Tuning a minibinder against a pectinesterase inhibitor domain

The starting design is a helical minibinder of 80 residues, rich in arginine and lysine, and it has no reliably predicted position on its target. That target is a pectinesterase inhibitor domain-containing protein from Myrtoideae.

Target sequence: MASARSSALVALIAAATTLLLAHHASAGRVLLGDLCKNTDYPALCSSMVKSKVNAEKATQSAINYLIVQMRQAKVTVSTAKADKSLLEVCTEMYDDALADLTTSLQNLKSGDKPSLQTNLSAVISNLETCKDTFIDASAKLPFEKLIEHLQQMTSNSLALANALH

Starting binder: SAEAKRLFREFRRKLRAFARKGGDPDELEDFLRELYRKHPKDKRQFRRIYRYLKAVADRGNRRAAKLVRFMEKLLRKMDD

In silico complex, binder last:
Amino acid sequence: MASARSSALVALIAAATTLLLAHHASAGRVLLGDLCKNTDYPALCSSMVKSKVNAEKATQSAINYLIVQMRQAKVTVSTAKADKSLLEVCTEMYDDALADLTTSLQNLKSGDKPSLQTNLSAVISNLETCKDTFIDASAKLPFEKLIEHLQQMTSNSLALANALH
Amino acid sequence: SAEAKRLFREFRRKLRAFARKGGDPDELEDFLRELYRKHPKDKRQFRRIYRYLKAVADRGNRRAAKLVRFMEKLLRKMDD
């Protein structure tokens, strides 16, 4: 009776150890294409990460790509034909998102994965707030596809960040 | 701070759900008081909440309008 429980526990520990070791070895050898396979938008991820680098460099490339796209989108939002008070909310959300992305680069460089994940999640929330402000005001959102595209890029960046050690 | 960003994000999620589906406005006011108690100097986050409520209320969302006066009182307190 005790021998059977001890044998099962040892087997479970051995299996968990093997999975952990295989995971670490795989993470250290993952190529850019393999990193993007675990994102929700792999084709987009591939265009965001343009060189064969490690996971940290891939995450940095994705965040830099997203910053450029976010700045271009802010111009589109600021010139959109919609209620000015609703556009002001979105402009603030884009400004906050850009600040969070800049801080995310600092978090990545310092190895602060929890702060990196928090700031990338905040970008998702800011984009959602802009979209939802129009929905909650019963107003037509003139740049919905743009927001969805930015949300996809942020999701990919967060997935890459989640894979960091 | 990471805790502050998480708490304000959670509040904004609950606020949007309230604006769409309703609920207990006292729960949101209690949450705002706790946010103010914990993070009284994070004026930017509180102003974001107010701008959302005001923009949505001005377009006829009556649920958002219920909280606008509370937010105006809170922001005045923060300016003191």

All structures here are predicted, and every verdict on binding is computed from them, with nothing measured. Each variant is compared with the baseline, the best design so far. Substitutions are always in the binder.

1. Q: Does Lys5 to Arg weaken or strengthen binding? A: Neither; predicted binding is steady. The swap keeps a positive charge in helix 1, and the binder finds no settled pose with either residue. The starting design remains the baseline.

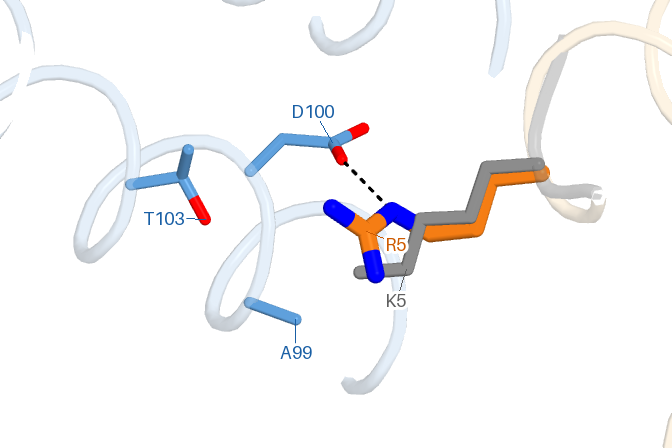
Lys5 to Arg near target Asp100 and Thr103, with the old binder laid onto the new pose, the old side chain gray, the new one orange and target residues blue. Here and below, any dashes link polar atoms that lie close in one sampled model; the text goes by what most predictions agree on, which may be fewer bonds.

2. Q: True or false: the Arg12 to Lys variant binds less tightly than the baseline. A: False; predicted binding is roughly equal. This helix 1 substitution also preserves charge and leaves the placement uncertain. It is not kept.

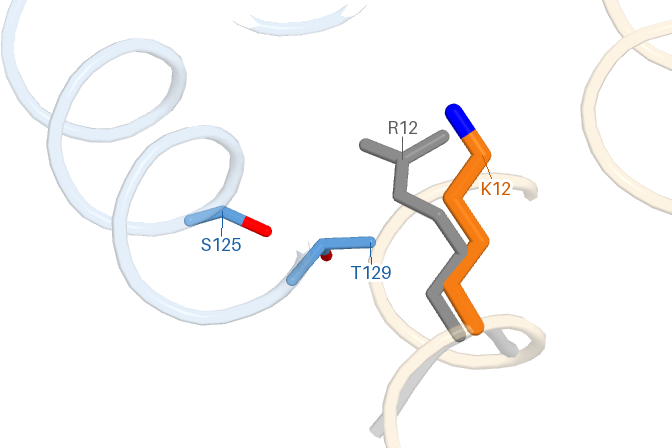
Arg12 to Lys, with target Ser125 and Thr129.

3. Q: How would you describe the impact of Arg20 to Asn together with Tyr52 to Trp? A: Negative, according to the prediction. Helix 1 loses a charge and helix 3 gains a larger ring. With no dependable pose before or after, contacts cannot explain the decline or assign it to either substitution. Both are dropped.

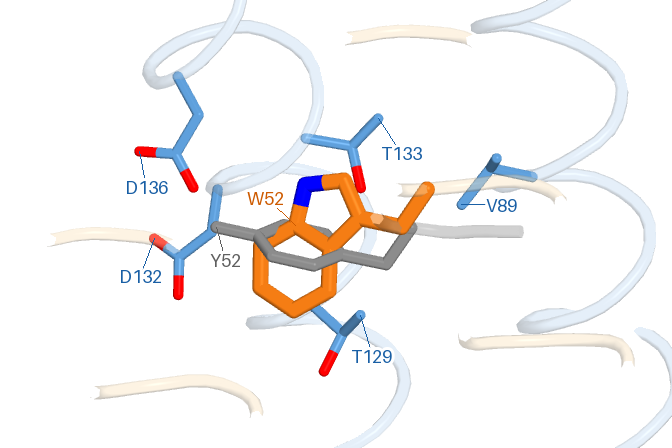
Tyr52 to Trp, with target Val89, Thr133 and Asp136.

4. Q: What do Lys5 to Ser and Arg48 to Ser do to the interaction? A: Nothing notable in the model. The binder can now be placed, but Ser5 only grazes the target's Thr118 and Asn119, while Ser48, in helix 3, brushes Glu92, Met93 and Asp96. These short side chains probably offer little grip, and the baseline stays.

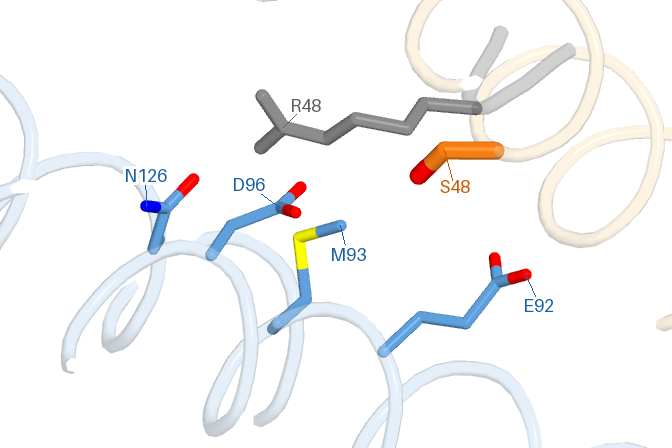
Arg48 to Ser, with target Glu92, Met93 and Asp96.

5. Q: If we change Tyr52 to Arg, do we lose affinity? A: Yes, predicted affinity falls. A flexible, charged side chain replaces an aromatic ring in helix 3. Neither version docks convincingly, so the cause is unclear. Tyr52 stays.

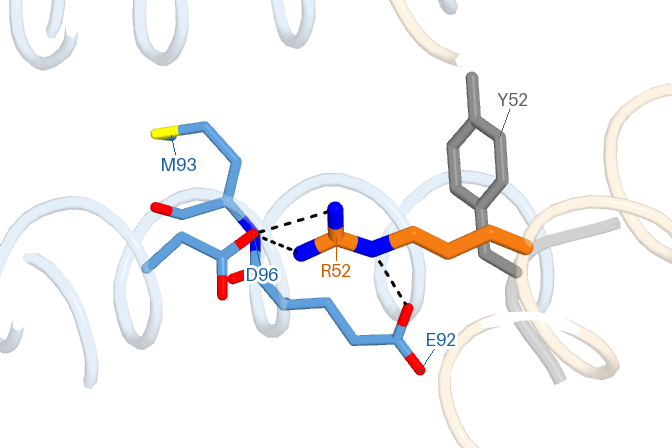
Tyr52 to Arg near target Glu92, Met93 and Asp96, with the old binder laid onto the new pose.

6. Q: Do Ala2 to Tyr and Arg48 to Leu weaken or strengthen binding? A: Neither; computed binding is about level. Where the baseline has no clear contacts, Tyr2 in helix 1 rests against the target's Ser115 and Thr118, and Leu48 against Glu92 and Met93. The added packing brings no net benefit, so the pair is set aside.

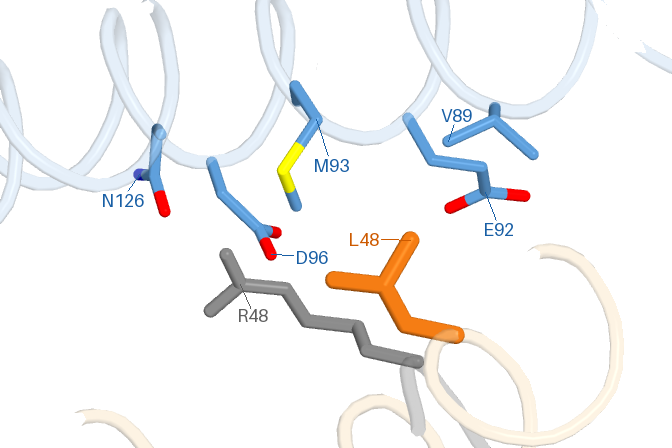
Arg48 to Leu, with target Glu92, Met93 and Asp96.

7. Q: True or false: the Arg9 to Val variant binds less tightly than the baseline. A: False; it is predicted to bind far more tightly. The binder settles into a defined pose, with Val9 in helix 1 against the target's Ala122 and Ser125. Those small residues plausibly let a compact, nonpolar side chain draw the helices close, whereas a long, charged arginine would be hard to accommodate. This variant becomes the baseline.

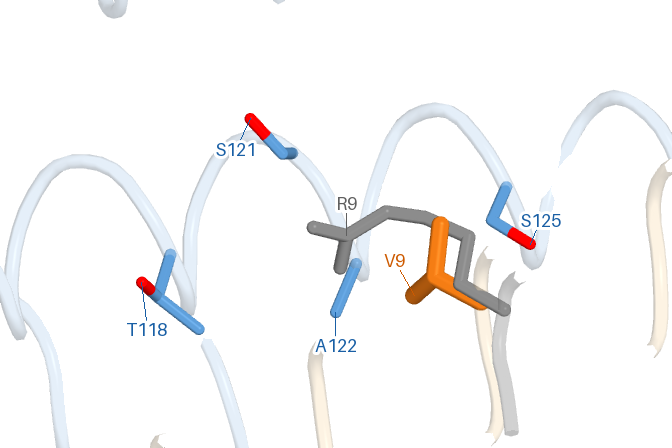
Arg9 to Val, with target Ala122 and Ser125.

8. Q: What is the impact of Arg59 to Tyr on binding? A: Strongly negative, as modelled. Arg59, in helix 3, forms a salt bridge with the target's loop residue Asp83 and leans on Ala137. Tyrosine keeps the Ala137 contact, hydrogen bonds to Asp83 and packs against it and Leu86, but the binder's Ala55 loses touch with target Ser85. A neutral ring seems a poor substitute for the charge pairing, and Arg59 stays.

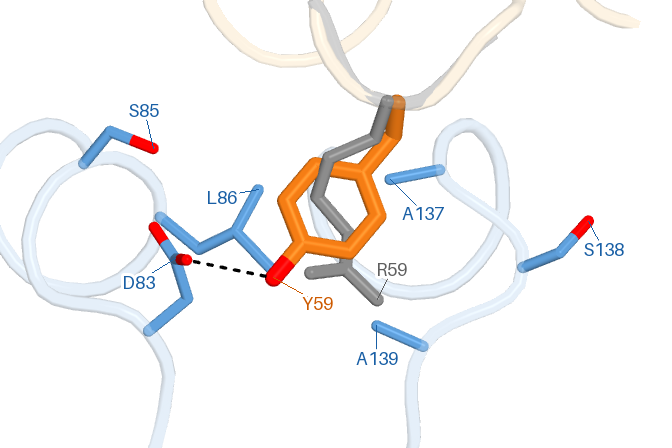
Arg59 to Tyr, with target Asp83, Leu86 and Ala137.

9. Q: What do Val56 to Leu and Arg59 to Phe do to the interaction? A: They loosen it greatly in the prediction. Leu56, in helix 3, touches the target's Thr133, Asp136 and Ala137, as valine does. Phe59 lies against Asp83, Leu86 and Ala137 but cannot form the salt bridge. Elsewhere, the binder's Ala19 and Asn61 lose their contacts with target Asp136, and its Arg48 no longer pairs with Glu92. This variant alone cannot apportion the blame, and it is discarded.

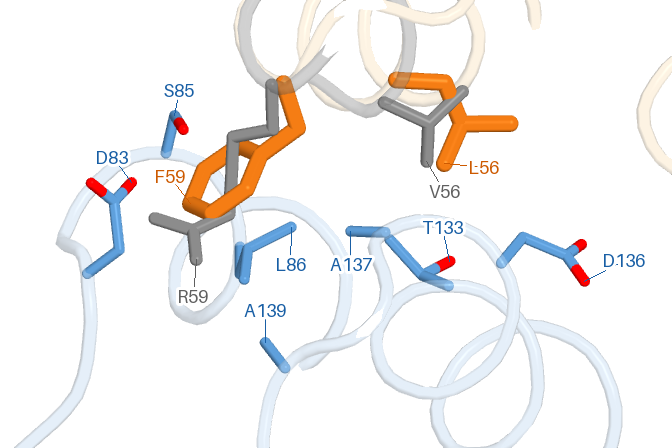
Val56 to Leu and Arg59 to Phe, with target Asp83, Leu86, Thr133, Asp136 and Ala137.

10. Q: If we make only Arg59 to Phe, do we lose affinity? A: Yes, predicted affinity falls sharply. The ring again trades the salt bridge with target Asp83 for packing. Binder Arg48 also loses its bridge to Glu92, Ala55 its contact with Ser85, and Val56 its contact with Ala137. Both aromatic replacements fare badly, suggesting that arginine's charge and flexibility help seat helix 3. The baseline is unchanged.

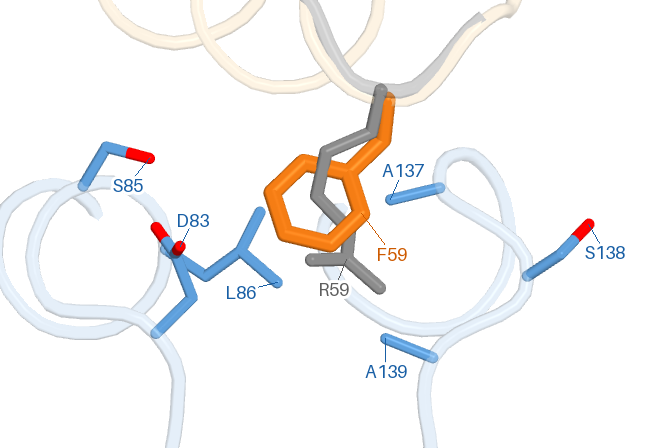
Arg59 to Phe, with target Asp83, Leu86 and Ala137.

11. Q: Does Val56 to Leu alone weaken or strengthen binding? A: It weakens predicted binding by a wide margin. Leucine still meets the target's Asp136 and Ala137, but this time misses Thr133. Binder Arg48 gains a hydrogen bond to Asn126, while in helix 1, Lys5, Arg16 and Ala19 lose packing against Ala122, Thr129 and Asp136, respectively. The longer side chain may shift the whole binder on the target. Val56 is retained.

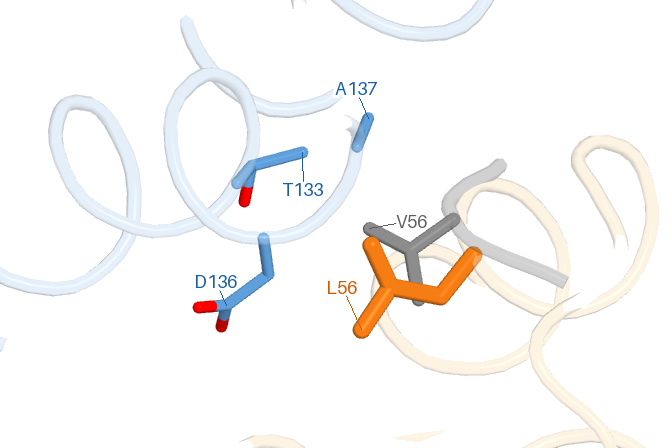
Val56 to Leu, with target Thr133, Asp136 and Ala137.

12. Q: True or false: the Arg16 to Lys variant binds less tightly than the baseline. A: True, much less tightly in the model. Arg16, in helix 1, lies along the target's Glu128, Thr129 and Asp132, hydrogen bonding to Thr129 and forming a salt bridge with Asp132. Lysine pairs with both acids but loses Thr129 and the packing on Glu128. Binder Ala19 and Val56 also part from Asp136 and Ala137, respectively. Charge alone appears insufficient here; arginine's broad, flat tip probably matters too. Arg16 stays.

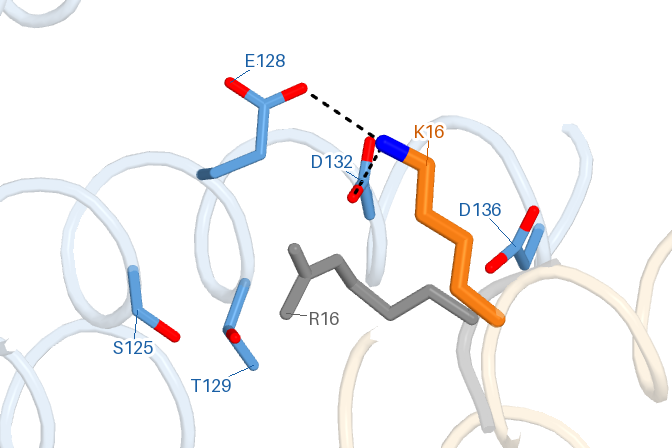
Arg16 to Lys, with target Glu128, Thr129 and Asp132.

13. Q: How would you describe the impact of Val9 back to Arg, plus Ala55 to Phe? A: Very negative, by the prediction. The defined pose disappears, and with it the packing of Val9 on target Ala122 and Ser125, and of helix 3's Ala55 on Ser85. The starting design also has Arg9 and lacks a clear pose, so the reversion could be explanation enough. Phenylalanine's own effect is unknown, and neither substitution is kept.

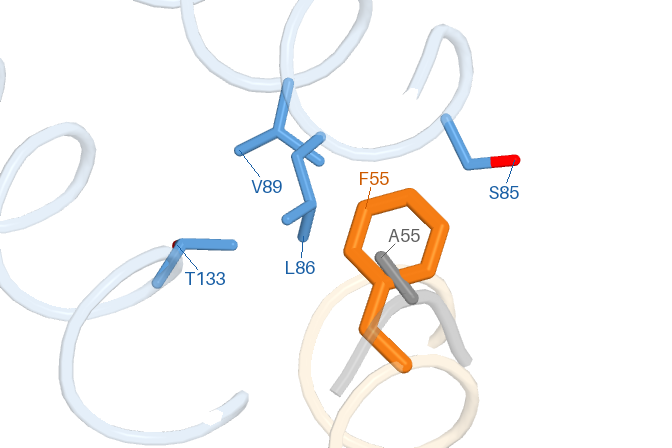
Ala55 to Phe, with target Ser85, Leu86 and Val89.

14. Q: What do Val9 to Ala and Ala55 to Met do to the interaction? A: They are predicted to loosen it severely. Again the binder cannot be placed reliably, so the baseline's contacts at both positions go. Alanine may be too small to fill valine's place, methionine may crowd the target's Ser85, or both. The baseline stands.

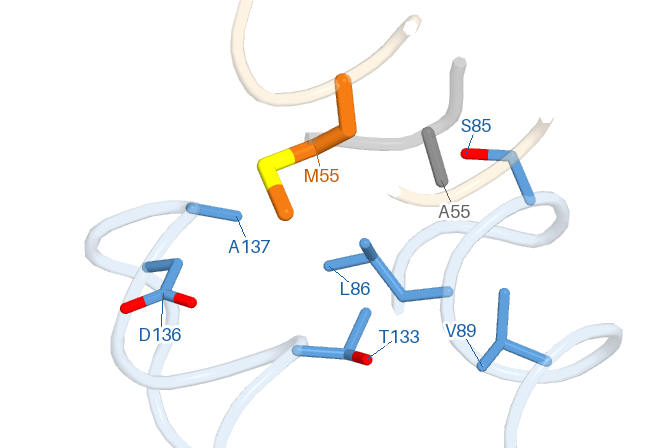
Ala55 to Met, with target Ser85, Leu86 and Val89.

15. Q: If we make Ala2 to Val and Leu67 to Phe, do we lose affinity? A: No, we gain predicted affinity. Ala2 only skims the target's Ser115 and Thr118, whereas valine packs against them, and binder Arg20 picks up a contact with Ile135. Position 67, in helix 4, has no persistent target contact before or after. Fuller packing at position 2 is a plausible cause, but an indirect effect of Phe67 cannot be excluded. Both are carried forward.

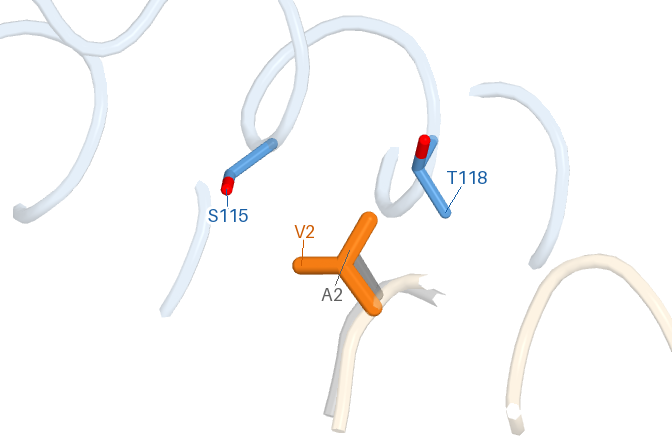
Ala2 to Val, with target Ser115 and Thr118.

The best design overall combines Ala2 to Val, Arg9 to Val and Leu67 to Phe. It has a confidently modelled interface and far better predicted binding than the start.

Final binder: SVEAKRLFVEFRRKLRAFARKGGDPDELEDFLRELYRKHPKDKRQFRRIYRYLKAVADRGNRRAAKFVRFMEKLLRKMDD

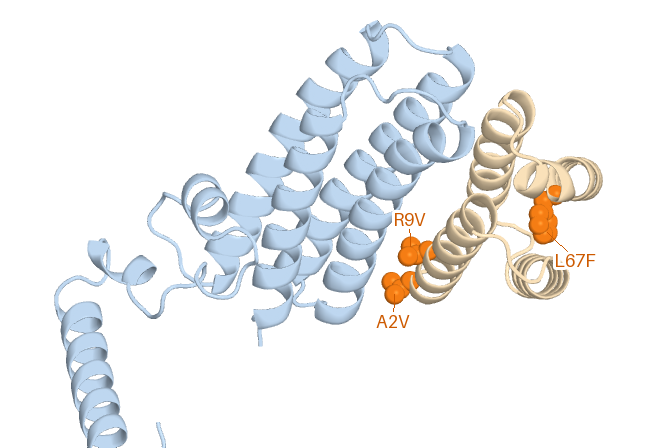
The final complex, with the target pale blue, the binder pale orange and side chains that differ from the start as orange spheres.

So what does this target want? The predictions favor compact, nonpolar side chains where binder helices 1 and 3 approach it closely. Val9 against target Ala122 and Ser125 is the clearest case, followed by Val56 against Thr133, Asp136 and Ala137. Val2 on Ser115 and Thr118, and Ala55 on Ser85, fit the pattern, though neither is tested alone.

Around that packing, the predictions favor arginines facing the target's acids, above all Arg16 at Glu128 and Asp132, and Arg59 at Asp83. In the final model, binder Lys5 also pairs with Asp100, Arg20 with Asp132 and Asp136, and Arg44, Arg48 and Arg51 with the stretch bearing Glu88, Glu92 and Asp96. Binder Arg6, Arg12, Tyr52 and Asn61 add hydrogen bonds.

The predictions argue against arginine at binder position 9, leucine at 56, lysine at 16 and tyrosine or phenylalanine at 59. On this surface, even a swap that preserves charge or greasiness can be costly when it changes the side chain's shape.